The site on this biotin-binding protein from Alphaproteobacteria poses a mixed chemical problem. Its strands and loops expose leucine, valine and alanine side chains among glutamates, so a binder has to cover a nonpolar patch while leaving the nearby carboxylates either solvated or paired.

Target sequence: MTDIMIPNLGNEISEAEITEWLVGIGEEVEEGDVVLLISTTKTALEIEAPVSGKISQINFSEGDLVQIGDVVGQIE

Starting design, a helical minibinder of 83 residues: SQEQEAEHRRLMRRLYRYFKPAALAFLREAKRQGREPTEDEVDRIIDRILSEAGIAPGSHDYRVLFEFGLRVFAMHYRAIRNQ

Computed backbone of the complex, before any changes:
């Protein structure tokens, strides 16, 4: 089981908005696949799958605000 | 259906590879020129990408993926505007 987490977002930015989930619960992914699009006030970011596996949890919805270190999903 | 939604997500992952560079190239050029992009310009770019990917105009898939393209352009527009 591996957490999908919000990474460091750059200097003095601690919050992002979830723009789009590109995967759903039960879907298989490979390490490096883009699974989530997020945006800050200064940039658009892609979150990649940290490992290969199946998406077992999605904890936030599109439009939600998230912070550095939030666990937004899990891969098993 | 869940299977249809999963297929749309797979298409979105594939199409993002084309939407992102197209959005960045267009939006950076518009900013360099000191002008605002128009909805028609964005629509034409998205339509071209979907057509080249074989997504039939007027289909449900087209509508879903076109709206995704608009969201991709919007997120990059906001990011570029604030740089």

All structures and outcomes here are predicted, not measured, and real binding may differ.

At the outset, binder helix 1 offers Arg9 and Arg13 to target Glu27, and Tyr16 and Lys20 to target Glu46. From helix 3, Phe68 and Met75 cover target Leu37, while Arg71 pairs with target Glu20. Each mutant is compared with its parent, the best design so far. Residues belong to the binder unless marked as the target's.

## Arg78Lys

Given Arg78Lys, the model expects unaltered binding. Arg78, on helix 3, only grazes target Thr41, and lysine finds no lasting partner, so there seems little to lose. Asn82 picks up a contact with target Lys42, but the parent stays.

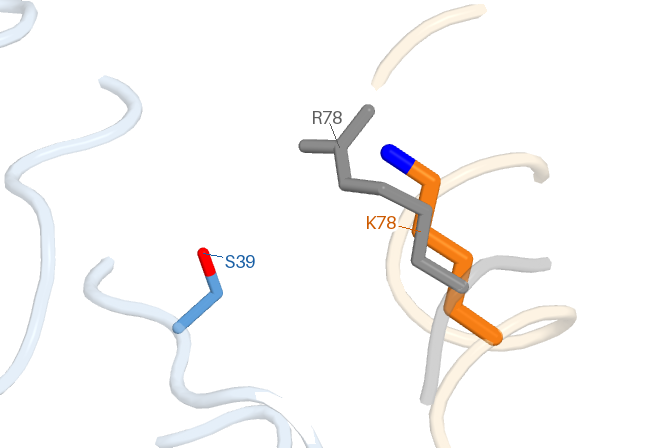
Arg78Lys near target Ser39, with the old side chain gray, the new one orange and target residues blue, as in all close-ups. Throughout, dashed lines are the polar contacts of just the one model drawn; the text goes by what most predictions agree on, which may be fewer bonds.

## Arg78Lys + Gln83Ser

As far as predicted binding goes, Arg78Lys + Gln83Ser is neutral. Lysine now brushes target Glu17, Ser39, Thr40 and Thr41, while the terminal serine gives up glutamine's glancing contact with target Lys42. Met12 also meets target Glu20. These exchanges appear too marginal to matter, and neither change is kept.

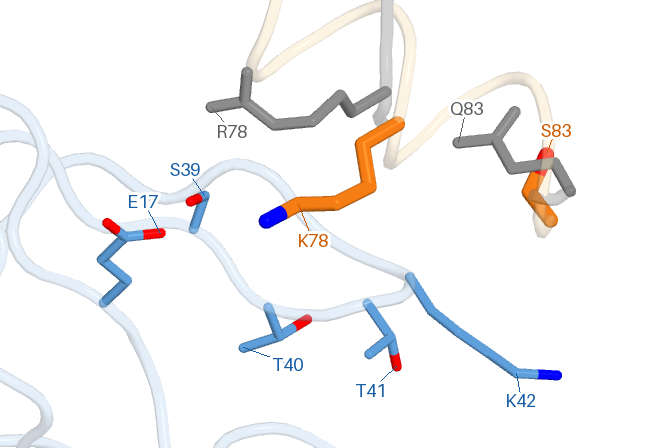
Arg78Lys + Gln83Ser with target Glu17 and Ser39 through Lys42.

## Arg71Tyr

Arg71Tyr is predicted to be unfavorable for binding. This helix 3 position trades its salt bridge to target Glu20 for a hydrogen bond to target Thr19 and packing against target Leu37. Phe68 also loses touch with that glutamate. The ring probably cannot repay the lost charge pair, and arginine stays.

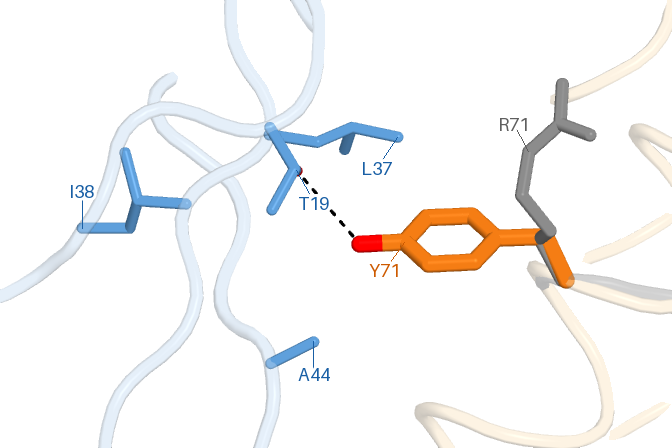
Arg71Tyr with target Thr19, Leu37, Ile38 and Ala44, the old binder superimposed on the new pose.

## Lys20Arg

Judged against the parent, Lys20Arg confers improved binding in the model. Both side chains reach from helix 1 to lie against target Glu46 and form a salt bridge, and Ala79 now also meets target Ala44. The broader guanidinium may suit the carboxylate in this background, though the contacts at position 20 show no difference. This mutant becomes the parent.

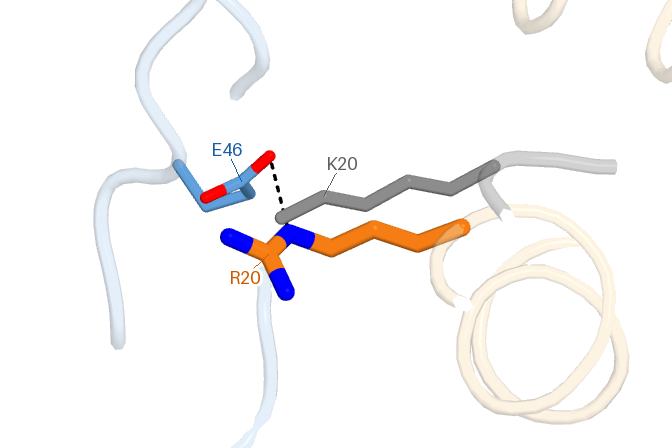
Lys20Arg beside target Glu46.

## Met12Ile + Tyr16Ser

When you put Met12Ile + Tyr16Ser into the binder, predicted affinity falls sharply. In the parent's helix 1, Met12 skims target Glu20 and Leu22, while Tyr16 covers target Val34, Leu37 and Glu46 and hydrogen-bonds to the last. The mutant cannot be placed reliably on the target and is dropped. I suspect the missing ring, since serine is too short to span that surface, but the changes are not separated.

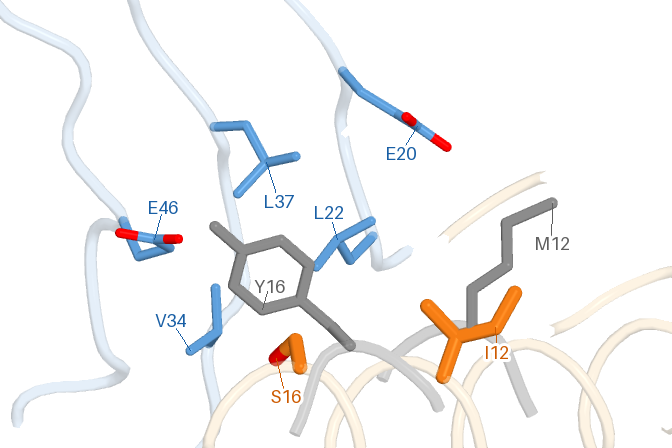
Met12Ile + Tyr16Ser with target Glu20, Leu22, Val34, Leu37 and Glu46.

## Phe68Met + His76Glu

With Phe68Met + His76Glu, modelled binding deteriorates badly versus the parent. On helix 3, Phe68 normally rests against target Glu20 and Leu22, and His76 lightly touches target Ala44 and Glu46. No trustworthy arrangement emerges for the mutant, so the parent stands. Losing an aromatic face could hurt, as could bringing a carboxylate near target Glu46.

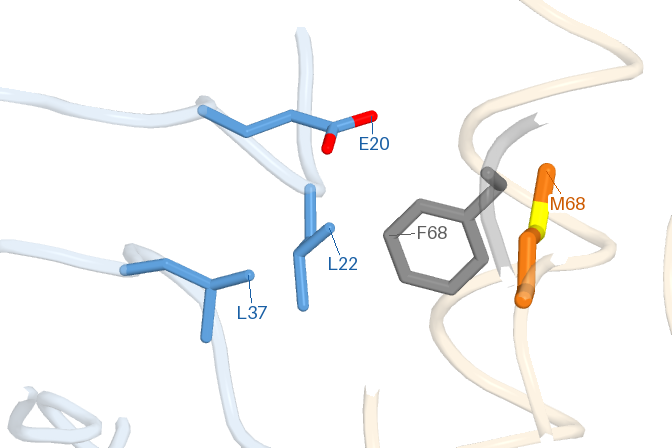
Phe68Met with target Glu20, Leu22 and Leu37.

## His8Asn + Phe66Met

Given His8Asn + Phe66Met, the model expects improved binding. Neither position 8 on helix 1 nor position 66 on helix 3 holds a contact with the target, before or after. Elsewhere, packing actually lapses between Arg9 and target Glu27, and between Ala79 and target Ala44. The contacts do not explain the gain, but both changes carry forward.

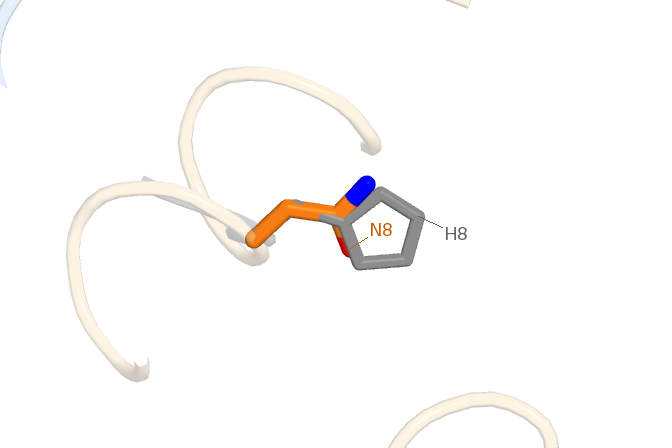
His8Asn, with no target residue near enough to draw.

## Ala6Gln + Tyr16Phe + Arg71Met

For predicted binding, Ala6Gln + Tyr16Phe + Arg71Met is strongly detrimental. Gln6 touches target Glu27 as alanine does. Phe16 preserves the ring's packing but cannot hydrogen-bond to target Glu46, and Met71 lies against target Thr19 and Glu20 without a salt bridge. Met12 gains target Leu22, but Arg17 loses its salt bridge to target Asp33, and Phe68 leaves target Glu20. Lost charge pairing would fit with Arg71Tyr, although no single change can be blamed. All are discarded.

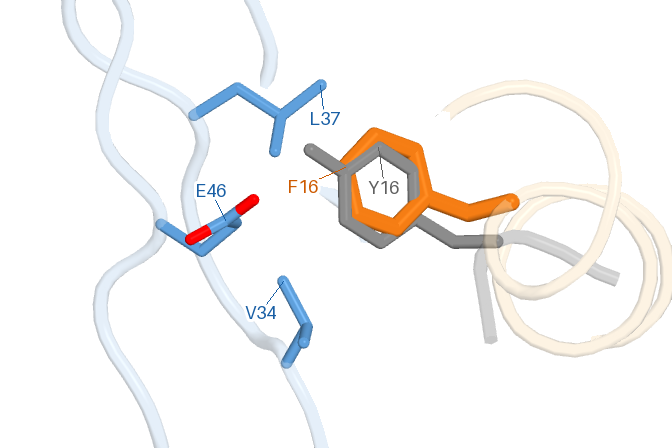
Tyr16Phe with target Val34, Leu37 and Glu46.

## Ala79Met

Ala79Met is computed to be unfavorable for binding. Alanine, late in helix 3, sits against target Thr43, whereas methionine spreads across target Ser39, Thr40, Thr43 and Ala44. Met12 also reaches target Leu22. More contact need not mean a better fit: the long side chain may crowd a place where the helix approaches closely. Alanine stays.

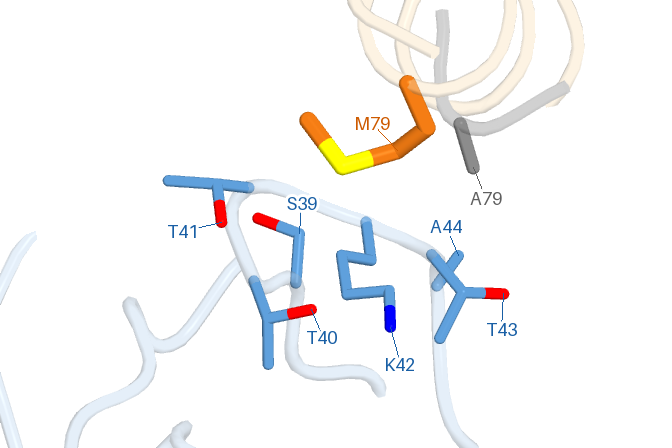
Ala79Met with target Ser39 through Ala44.

## His76Gln

Relative to the parent, His76Gln gives diminished binding in the model. Histidine grazes target Ala44 and Glu46, but glutamine reaches only the glutamate, and Gln83 loses its hydrogen bond to the backbone of target Lys42. A flat ring may seat this end of helix 3 better than a flexible amide. Histidine is retained.

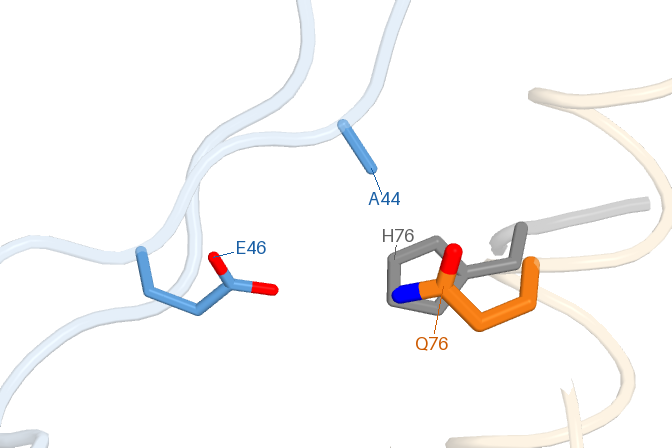
His76Gln with target Ala44 and Glu46.

## Glu29Asp

When you put Glu29Asp into the binder, expected affinity holds. This helix 1 side chain shortens but keeps its charge, and neither version engages the target, which probably accounts for the indifference. The parent is unchanged.

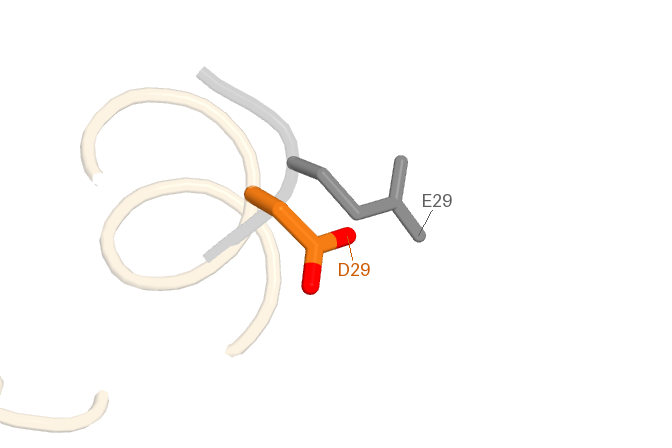
Glu29Asp, with no target residue close enough to show.

## Arg20Lys

With Arg20Lys, predicted binding holds steady versus the parent. Lysine keeps both the packing and the salt bridge with target Glu46, and Met12 picks up target Leu22. Arginine's earlier advantage thus seems to depend on the background, with either cation serving here. Arg20 remains in the parent.

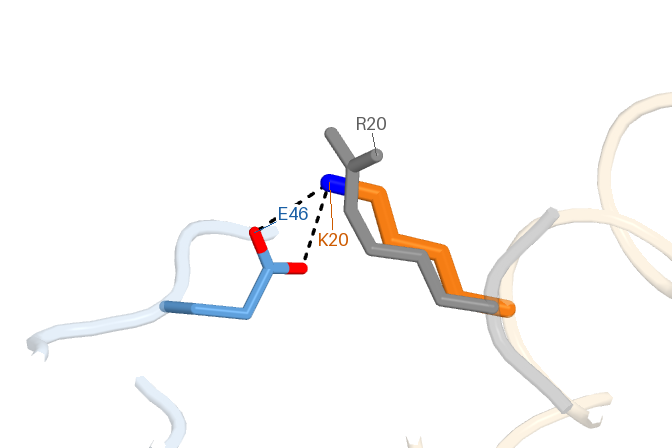
Arg20Lys beside target Glu46.

## Arg17Ala + Arg20Lys + Met75Ile

Given Arg17Ala + Arg20Lys + Met75Ile, the model expects diminished binding. Ala17 forfeits a salt bridge from helix 1 to target Asp33. On helix 3, Ile75 keeps target Thr19 and Ala44 but misses target Leu37. Lys20 still pairs with target Glu46, and Met12 gains target Leu22. Since Arg20Lys alone is neutral, the cost probably comes from the lost charge at 17, the shorter reach at 75, or both. The parent stands.

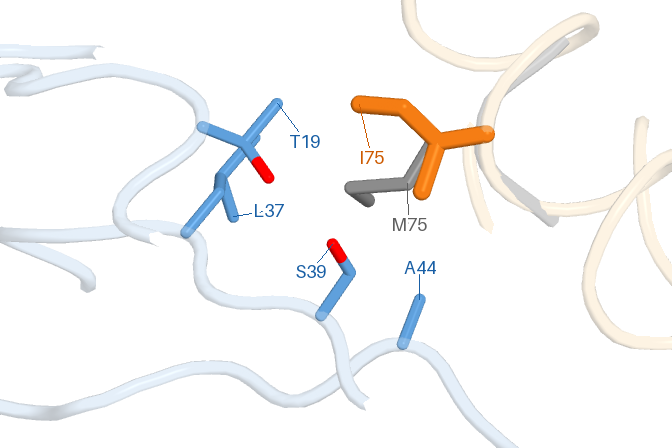
Met75Ile with target Thr19, Leu37, Ser39 and Ala44.

## Arg9Gly + Arg32Ala + Tyr77Trp

As far as modelled binding goes, Arg9Gly + Arg32Ala + Tyr77Trp is severely detrimental. Arg9 lies along target Leu22 and Val23 and pairs with target Glu27. Glycine leaves only faint contact with target Leu22 and Glu27, and Ala6 slips off that glutamate. Positions 32 and 77 engage the target in neither design. Glycine, which also tends to loosen helices, is the likeliest culprit, though the other changes could affect the fold. None is kept.

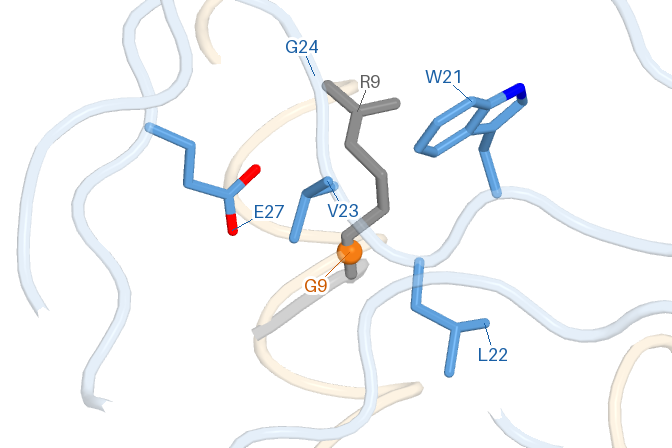
Arg9Gly with target Trp21 through Gly24 and Glu27.

## Arg9Pro + Ala79Ile

Arg9Pro + Ala79Ile is predicted to be highly unfavorable for binding. The parent's contacts, from Arg9 to target Leu22, Val23 and Glu27 and from Ala79 to target Thr43, give way to a complex too uncertain to interpret. Proline removes the charge and may distort helix 1, while isoleucine adds bulk where methionine has already fared poorly. Either could contribute, and both are dropped.

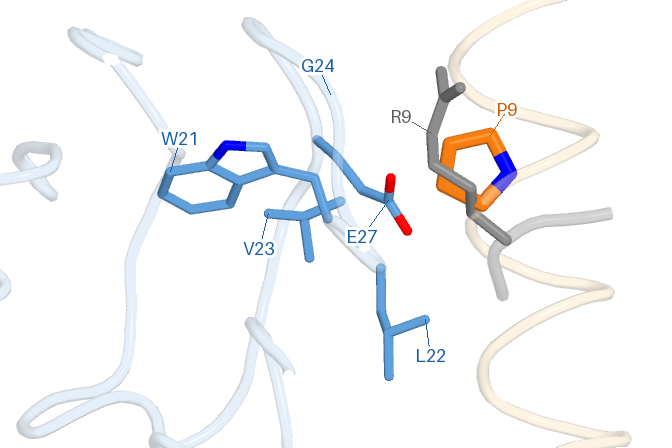
Arg9Pro with target Trp21 through Gly24 and Glu27.

## Tyr18Pro + Arg20Lys + Glu67Gly

Judged against the parent, Tyr18Pro + Arg20Lys + Glu67Gly confers improved predicted binding. Positions 18 and 67, on helices 1 and 3, have no stable target contact before or after, and Lys20 maintains the salt bridge to target Glu46. Met12 gains target Leu22, Arg13 gains target Val34, and Asn82 adds a backbone hydrogen bond to target Lys42, while Tyr16 loses its hydrogen bond to target Glu46. Proline and glycine usually cost helix stability, but here they may let the helices settle differently. The changes carry forward together, their separate contributions unknown.

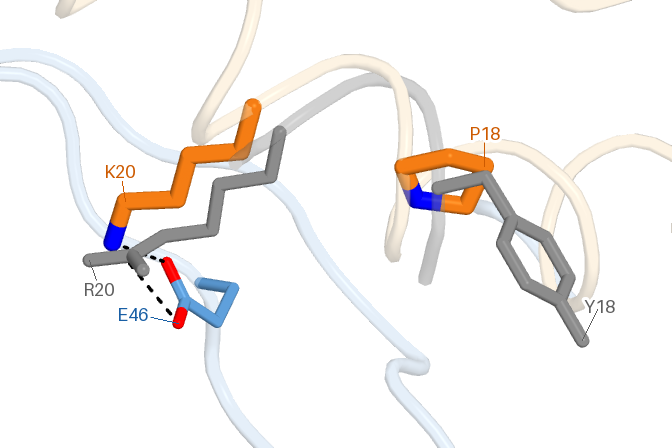
Tyr18Pro + Arg20Lys, with target Glu46 drawn.

## Ser51Glu + His76Phe

When you put Ser51Glu + His76Phe into the binder, computed affinity holds. Position 51 on helix 2 stays clear of the target, and phenylalanine rests on target Ala44 as histidine does, consistent with a ring suiting position 76. Tyr16 regains its hydrogen bond to target Glu46 without a net benefit, so the parent stays.

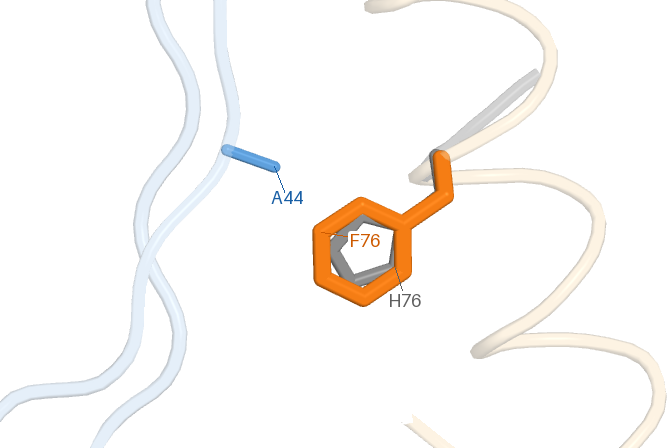
His76Phe beside target Ala44.

## Ser51Arg

With Ser51Arg, expected binding stays level with the parent's. Neither side chain engages the target from helix 2, suggesting that extra positive charge does little without a carboxylate in reach. Serine is kept.

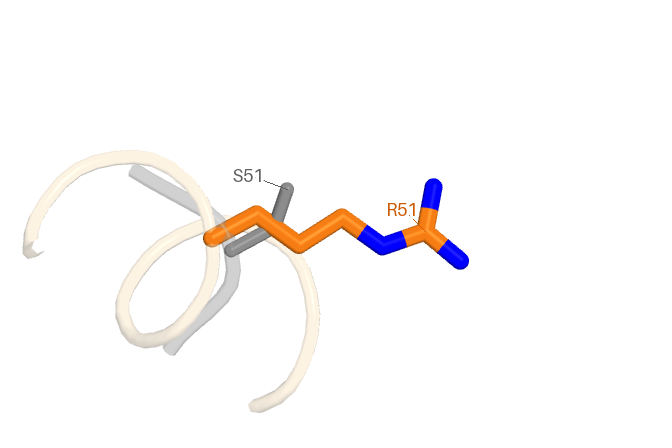
Ser51Arg, with no target residue near enough to draw.

## The resulting design

The best design is the Tyr18Pro + Arg20Lys + Glu67Gly mutant, predicted to bind far better than the start. Because position 20 has returned to lysine, its net changes are His8Asn + Tyr18Pro + Phe66Met + Glu67Gly. Its interface is modelled with confidence, yet none of these residues steadily touches the target, so the benefit is presumably indirect.

Final sequence: SQEQEAENRRLMRRLYRPFKPAALAFLREAKRQGREPTEDEVDRIIDRILSEAGIAPGSHDYRVLMGFGLRVFAMHYRAIRNQ

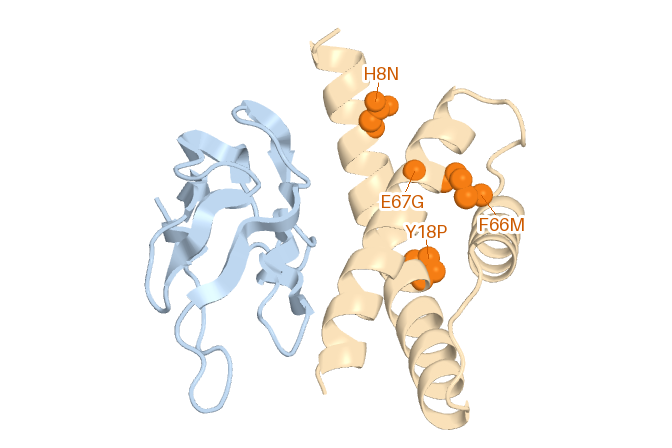
The whole final complex, target pale blue and binder pale orange, with side chains that differ from the start as orange spheres.

## What this target wants

The predictions favor a nonpolar center bordered by cations that meet particular glutamates. Arg9 and Arg13 pair with target Glu27 while covering target Leu22 and Val23, Arg71 pairs with target Glu20, and lysine or arginine at 20 serves target Glu46. In the center, the favored designs keep the rings of Tyr16 and Phe68 and the long, flexible Met75 around target Leu37, with Met12 against target Leu22. The Tyr16 hydrogen bond appears dispensable. Toward the end of helix 3, the preference is for a ring at 76 and a small residue at 79, with Asn82 and Gln83 hydrogen-bonding to the target loop at Thr41 and Lys42.

The predictions argue against trading the charge at 71 for packing, or placing glutamine at 76 or bulk at 79. Combined changes also cast suspicion on glycine or proline at 9, loss of the rings at 16 and 68, alanine at 17, isoleucine at 75 and an acid at 76. With the interface chemistry preserved, they leave room for gains at positions on helices 1 and 3 that make no direct contact.